A binder to this site on the HIT domain-containing protein from Micrococcales faces a mixed chemical problem. Acidic side chains lie among prolines and aliphatic residues on a surface made largely of loops, so the binder has to cover nonpolar patches while offering polar partners to the carboxylates beside them. The binder here is an antibody Fv. All structures are computational predictions, and every outcome is computed from the modelled interface rather than measured.

Target sequence: MTECTLCAGNARPESALPPRERVRVTEHWRVIAHRSALPGWMLVFPRRHVESLADLTEGEAAELGAVLRAGTRALVDAVGADRSYVMQFSEGIRHLHFSLVPRMADLPADRRGAKIGAYNAQDTPLGEEERDRIALSLRSRWP

Starting design: VH: QVQLVQSGAEVKKPGASVKVSCKAFGYIFYIHSIHWVRQAPGQGLEWVGWIYLVGGMTNYAQKFQGRVTMTRDTSISTAYMELSRLRSDDTAVYYCARRRGQRKTGFIWGQGTMVTVSS VL: DIQMTQSPSSVSASVGDRVTIACRASESISNYLNWYQQRPGKAPQLLIYAASTLQSGVPSRFSGSGSGTDFTLTINSLQPEDFATYYCQQGKDMAMTFGGGTKLEIK

Binder residues carry the prefix HC (heavy chain) or LC (light chain), and residues without a prefix belong to the target. Numbering runs sequentially along each chain and follows no antibody scheme. At the start, HC Ser33, HC His35 and HC Arg99 surround Asp106, HC Gln102 and HC Arg103 meet Asp82, and HC Trp50 and HC Tyr52 lie against Pro108. Each design is compared with the parent sequence, meaning the best one up to that point.

Predicted affinity for the HC Met57 to Thr variant goes up. In the second heavy-chain loop, methionine touches both Pro108 and Asp110, whereas threonine keeps only the proline. Elsewhere, LC Met94 loosens its contact with Asp106. A short polar side chain may suit this acidic edge better, although no new contact accounts for the gain. The replacement is carried forward.

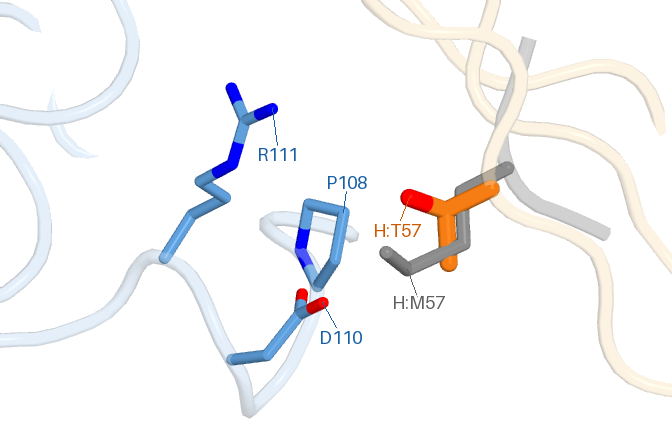
HC Met57 to Thr near Pro108, Asp110 and Arg111, with the old side chain gray, the new one orange and target residues blue. Here and below, any dashes link polar atoms that lie close in one sampled model; the text goes by what most predictions agree on, which may be fewer bonds.

Combining HC Ile31 to Phe with HC Gly101 to Tyr is predicted to render the binder far less potent. In the parent sequence, the first-loop isoleucine rests against Pro39, Val79 and Met104, while the third-loop glycine grazes Gly80 and Ala105. The variant cannot be placed reliably on the target. Either ring may be too bulky, but their effects cannot be separated.

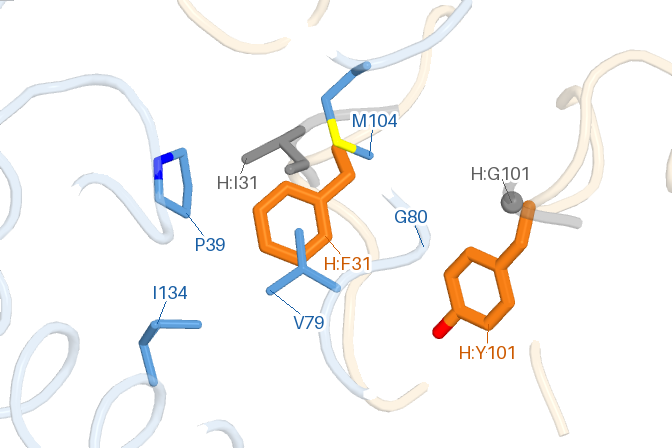
HC Ile31 to Phe and HC Gly101 to Tyr, with Pro39, Val79, Gly80 and Met104.

Under HC Gln102 to Ser, computed affinity holds about steady. The third-loop glutamine contacts Val76 and Asp82 and hydrogen bonds to the Asp82 backbone. Serine stays against Asp82 and instead bonds through its own backbone to that of Gly80. HC Phe29 also gains contact with Arg133 and Ile134, and HC His32 with Gly80. Gains and losses appear to cancel, and the parent sequence is unchanged.

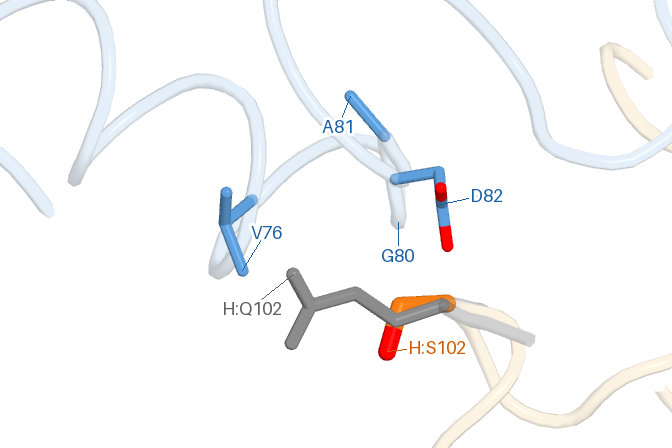
HC Gln102 to Ser beside Val76, Gly80, Ala81 and Asp82.

Predicted affinity for the design pairing HC Tyr27 to Gly with HC Gln102 to Leu falls sharply. No dependable binding arrangement emerges. The first-loop tyrosine only brushes Ser137, so any larger role may lie in supporting its loop, which glycine would make more flexible. Leucine lacks the polar group that glutamine offers near Asp82. Either replacement could be responsible.

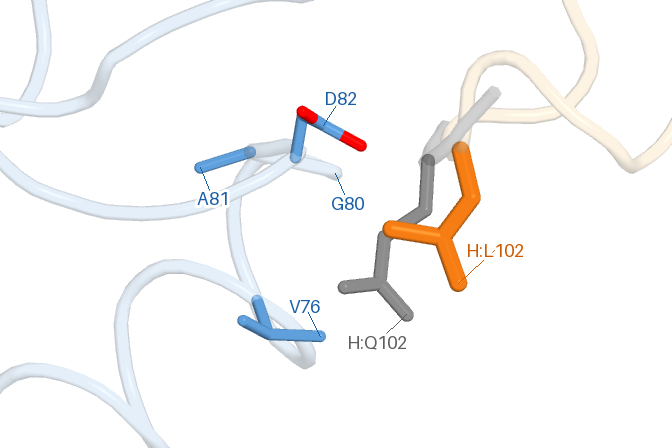
HC Gln102 to Leu beside Val76, Gly80, Ala81 and Asp82.

Together, HC His35 to Arg and HC Thr57 to Arg render the binder less potent in the prediction. HC Arg35 turns a hydrogen bond with Asp106 into a salt bridge. HC Arg57 leaves Pro108 to pair with Asp110, but also approaches the positive Arg111. HC Trp50 loses Pro108, HC Tyr52 loses Leu107, and HC Arg103 comes near the target's own Arg103. Disturbed packing and repulsion plausibly outweigh the added attraction.

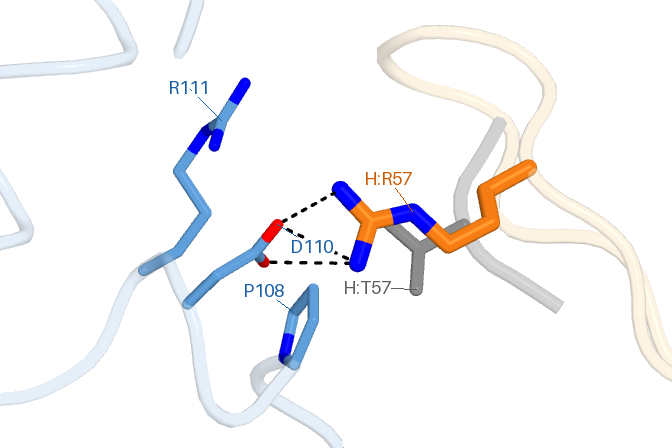
HC Thr57 to Arg near Pro108, Asp110 and Arg111.

Under HC Tyr27 to Gln plus HC Gly55 to Lys, expected affinity drops steeply, and the modelled complex becomes uncertain. The tyrosine has only a marginal contact with Ser137 and the second-loop glycine has no consistent partner, so direct contacts do not explain the loss. One or both may help to maintain loop shape.

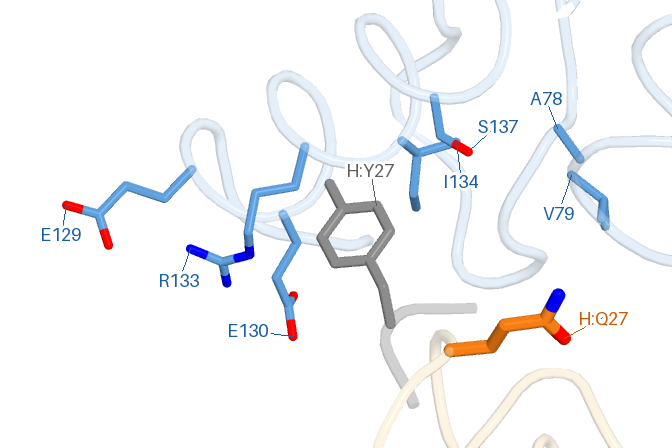
HC Tyr27 to Gln, overlaid on the pose of the parent sequence, with Val79, Arg133, Ile134 and Ser137.

Predicted affinity for the variant combining HC Gln102 to Ser and LC Met94 to Thr rises. The serine again forms a backbone hydrogen bond with Gly80. In the third light-chain loop, threonine settles against Asp106, where methionine only skims Asp106, Leu107 and Arg112. Packing is also gained between HC Tyr30 and Glu130 and between HC Arg103 and Asp82. Since the serine alone is about neutral, the benefit probably depends on LC Thr94, by itself or in combination. Both replacements enter the parent sequence.

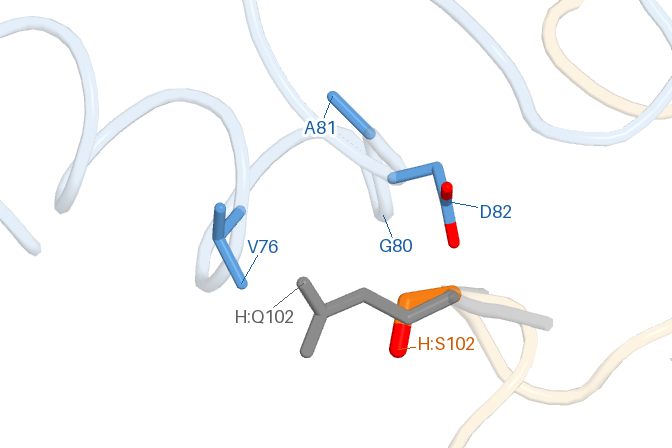
HC Gln102 to Ser, shown with Val76, Gly80, Ala81 and Asp82.

HC Gly101 to Asp is predicted to make the binder much less potent. Both residues make only glancing contact with Gly80, but nearby HC Arg103 loses its salt bridge, backbone hydrogen bond and packing with Asp82. The new carboxylate may compete for the arginine, or the loop may need a conformation that glycine adopts more easily.

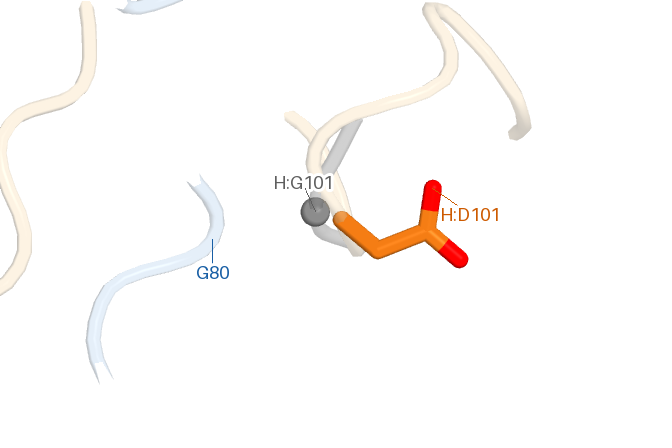
HC Gly101 to Asp next to Gly80.

Under HC Ser102 to Phe, modelled affinity goes down markedly. The ring reaches Val76 and stays against Asp82, but the backbone bond with Gly80 disappears. HC Arg103 also loses Ala105, and HC Tyr30 loses Glu130. Because the Gly80 bond uses main-chain atoms, its loss suggests that the ring displaces the loop.

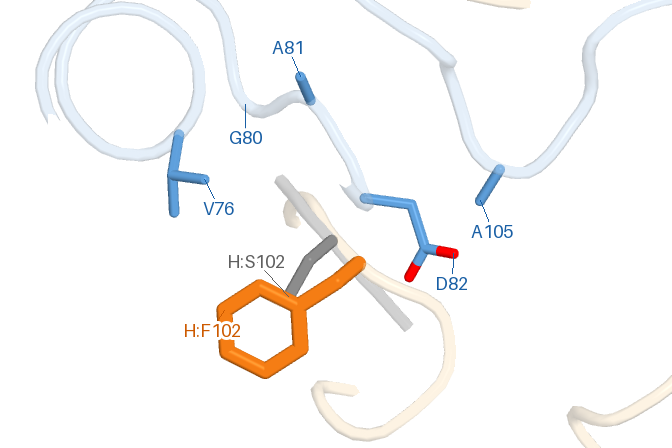
HC Ser102 to Phe among Val76, Gly80, Asp82 and Ala105.

Predicted affinity for the design with HC Ile28 to Leu and HC Ser33 to Thr goes down. Leucine rests on Val79 and Ile134, where isoleucine only lightly meets Glu130, Arg133 and Ile134. Threonine preserves the hydrogen bond and packing of serine at Asp106. However, HC Tyr52 loses Asp106 and HC Val54 loses Ala37, so these first-loop replacements may come at the expense of the second loop's fit.

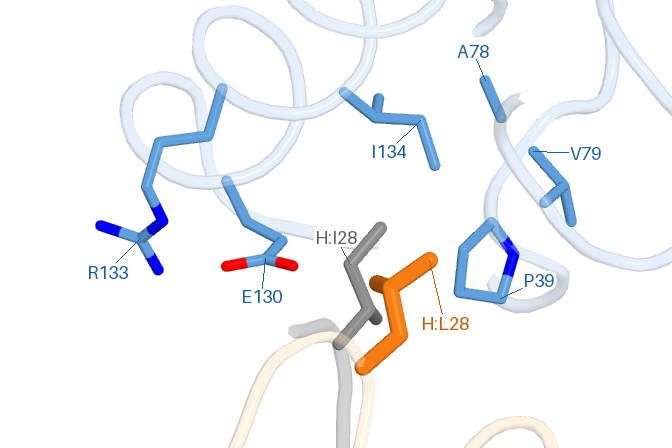
HC Ile28 to Leu near Val79, Glu130, Arg133 and Ile134.

HC Ser102 to His renders the binder less potent, as computed. Histidine retains contact with Asp82 but gives up the backbone bond to Gly80 and gains nothing in return. As with phenylalanine, a ring seems poorly accommodated here, although the penalty is smaller.

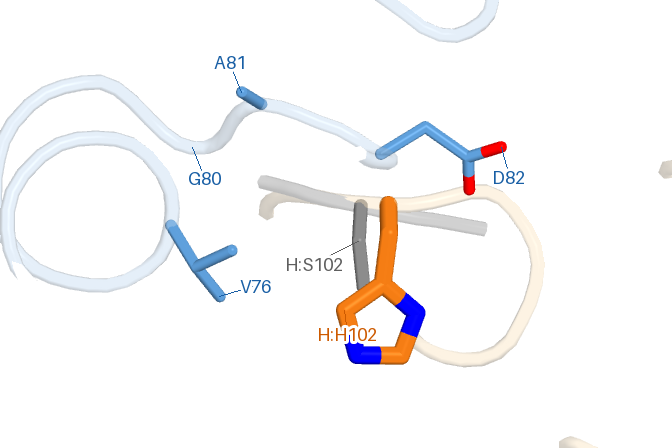
HC Ser102 to His beside Val76, Gly80, Ala81 and Asp82.

Under HC His35 to Thr with HC Tyr52 to Ile, predicted affinity falls a long way. Threonine, apparently too short, loses the hydrogen bond to Asp106. Isoleucine still meets Asp106 and Pro108 but no longer covers Leu107. HC Trp50 also leaves Pro108, and HC Arg99 loses its packing against Asp106. The hold on this target loop seems broadly weakened, though the share of each replacement is unknown.

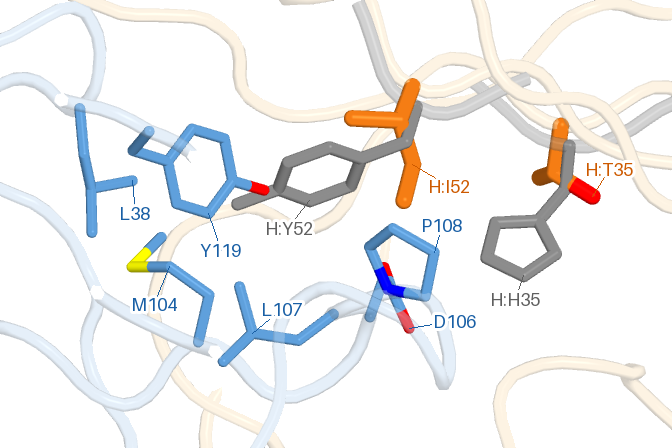
HC Tyr52 to Ile and HC His35 to Thr around Met104, Asp106, Leu107 and Pro108.

Predicted affinity for the HC Ser33 to Gln variant drops greatly. Serine sits directly against Asp106 and hydrogen bonds to it, whereas the glutamine design yields no trustworthy model of the complex. Glutamine can also donate hydrogen bonds, so its greater length is the likelier difficulty in this crowded spot.

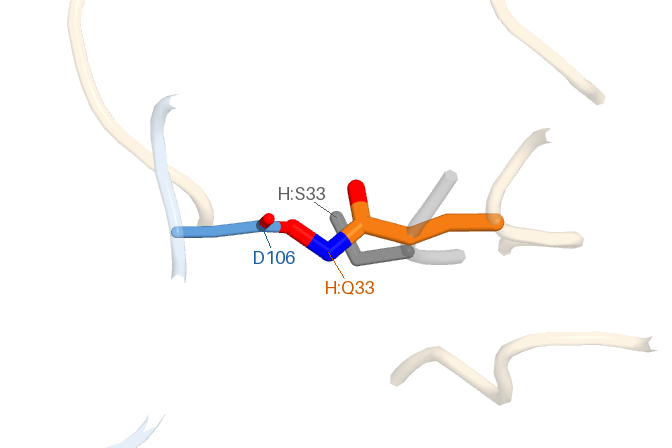
HC Ser33 to Gln next to Asp106.

HC Tyr30 to Leu together with LC Thr94 to Ser is predicted to render the binder more potent. The first-loop tyrosine lies against Pro39, Leu126 and Glu130 and hydrogen bonds to the glutamate, while leucine keeps only faint contact with Pro39 and Leu126. LC Ser94 exchanges the packing of threonine against Asp106 for a hydrogen bond. That bond is a plausible source of the gain, but neither replacement is tested alone. Both are carried forward.

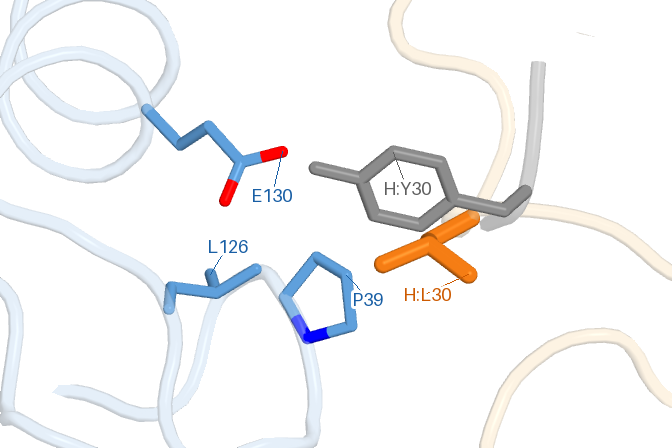
HC Tyr30 to Leu near Pro39, Leu126 and Glu130.

Under HC Ile28 to Gln and HC Arg103 to Met, expected affinity declines sharply. In the current parent sequence the isoleucine lies against Arg133 and Ile134, contacts that glutamine does not keep. Methionine preserves the packing and backbone hydrogen bond of arginine but cannot form the salt bridge to Asp82. HC Ser102 also loses its bond to Gly80, while HC Ile31 gains Leu38. Lost charge pairing and lost nonpolar contact may both contribute.

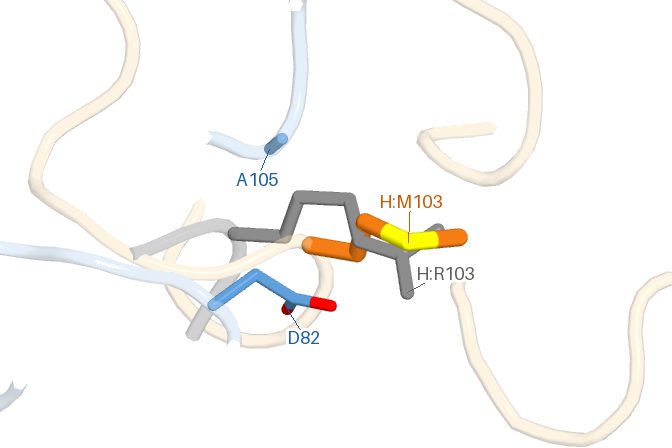
HC Arg103 to Met with Asp82 and Ala105.

Predicted affinity for the variant carrying HC Tyr52 to Trp and HC Ser102 to Tyr is far lower. Tryptophan keeps the existing contacts and adds Met104 and a hydrogen bond to Tyr119, but HC Trp50 loses Pro108 and HC Val54 loses Ala37. HC Tyr102 reaches Val76 and forfeits the Gly80 bond, as phenylalanine does. That resemblance implicates HC Tyr102 and leaves the effect of the tryptophan unresolved.

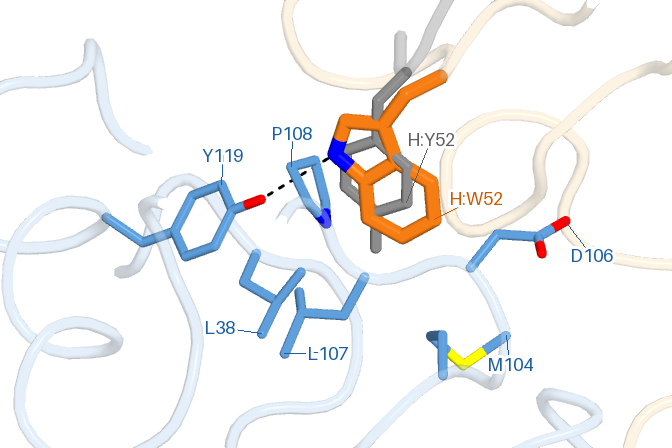
HC Tyr52 to Trp among Met104, Asp106, Leu107, Pro108 and Tyr119.

HC His32 to Ile is computed to leave the binder far less potent. The first-loop histidine lightly touches Val79, Gly80 and Met104, whereas isoleucine has no persistent target contact. Elsewhere, HC Ile28 gains Pro39. These small differences do not explain so large a loss, and a role for histidine in shaping the loop remains a conjecture.

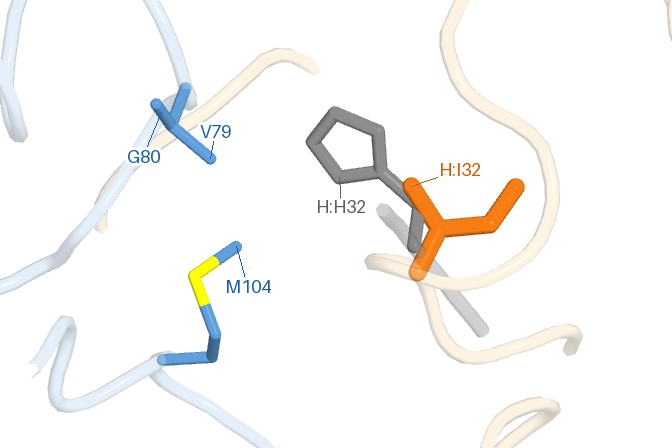
HC His32 to Ile near Val79, Gly80 and Met104.

The best design overall carries HC Tyr30 to Leu, HC Met57 to Thr, HC Gln102 to Ser and LC Met94 to Ser, the last reached by way of threonine. Its interface is modelled with confidence, and its predicted binding is far better than that of the starting design.

Final design: VH: QVQLVQSGAEVKKPGASVKVSCKAFGYIFLIHSIHWVRQAPGQGLEWVGWIYLVGGTTNYAQKFQGRVTMTRDTSISTAYMELSRLRSDDTAVYYCARRRGSRKTGFIWGQGTMVTVSS VL: DIQMTQSPSSVSASVGDRVTIACRASESISNYLNWYQQRPGKAPQLLIYAASTLQSGVPSRFSGSGSGTDFTLTINSLQPEDFATYYCQQGKDSAMTFGGGTKLEIK

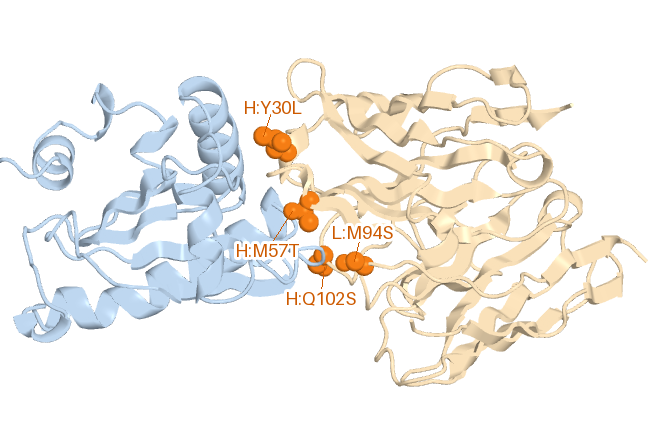
The whole final complex, with the target pale blue, the binder pale orange and side chains that differ from the start as orange spheres.

The predictions favor a binder that gives Asp106 and Asp82 closely fitting polar partners. Asp106 takes hydrogen bonds from the small hydroxyl side chains of HC Ser33 and LC Ser94 and from HC His35, with a salt bridge from HC Arg99. Asp82 pairs with the positive HC Arg103, beside a compact HC Ser102 whose backbone meets Gly80. Around these polar centres, the aromatic HC Trp50 and HC Tyr52 and the short HC Thr57 cover Pro108. Aliphatic side chains serve the remaining patches, with HC Ile31 on Pro39 and Val79, HC Val54 on Ala37, Pro39 and Tyr119, and HC Ile28 on Arg133 and Ile134.

The predictions also favor keeping HC Gly101 and HC His32, and less certainly HC Tyr27, despite their slight contact with the target. They disfavor rings at HC position 102, a long side chain at HC position 33 and an acid at HC position 101. Added salt bridges or bulk are best avoided where they cost the packing and backbone hydrogen bonds already in place.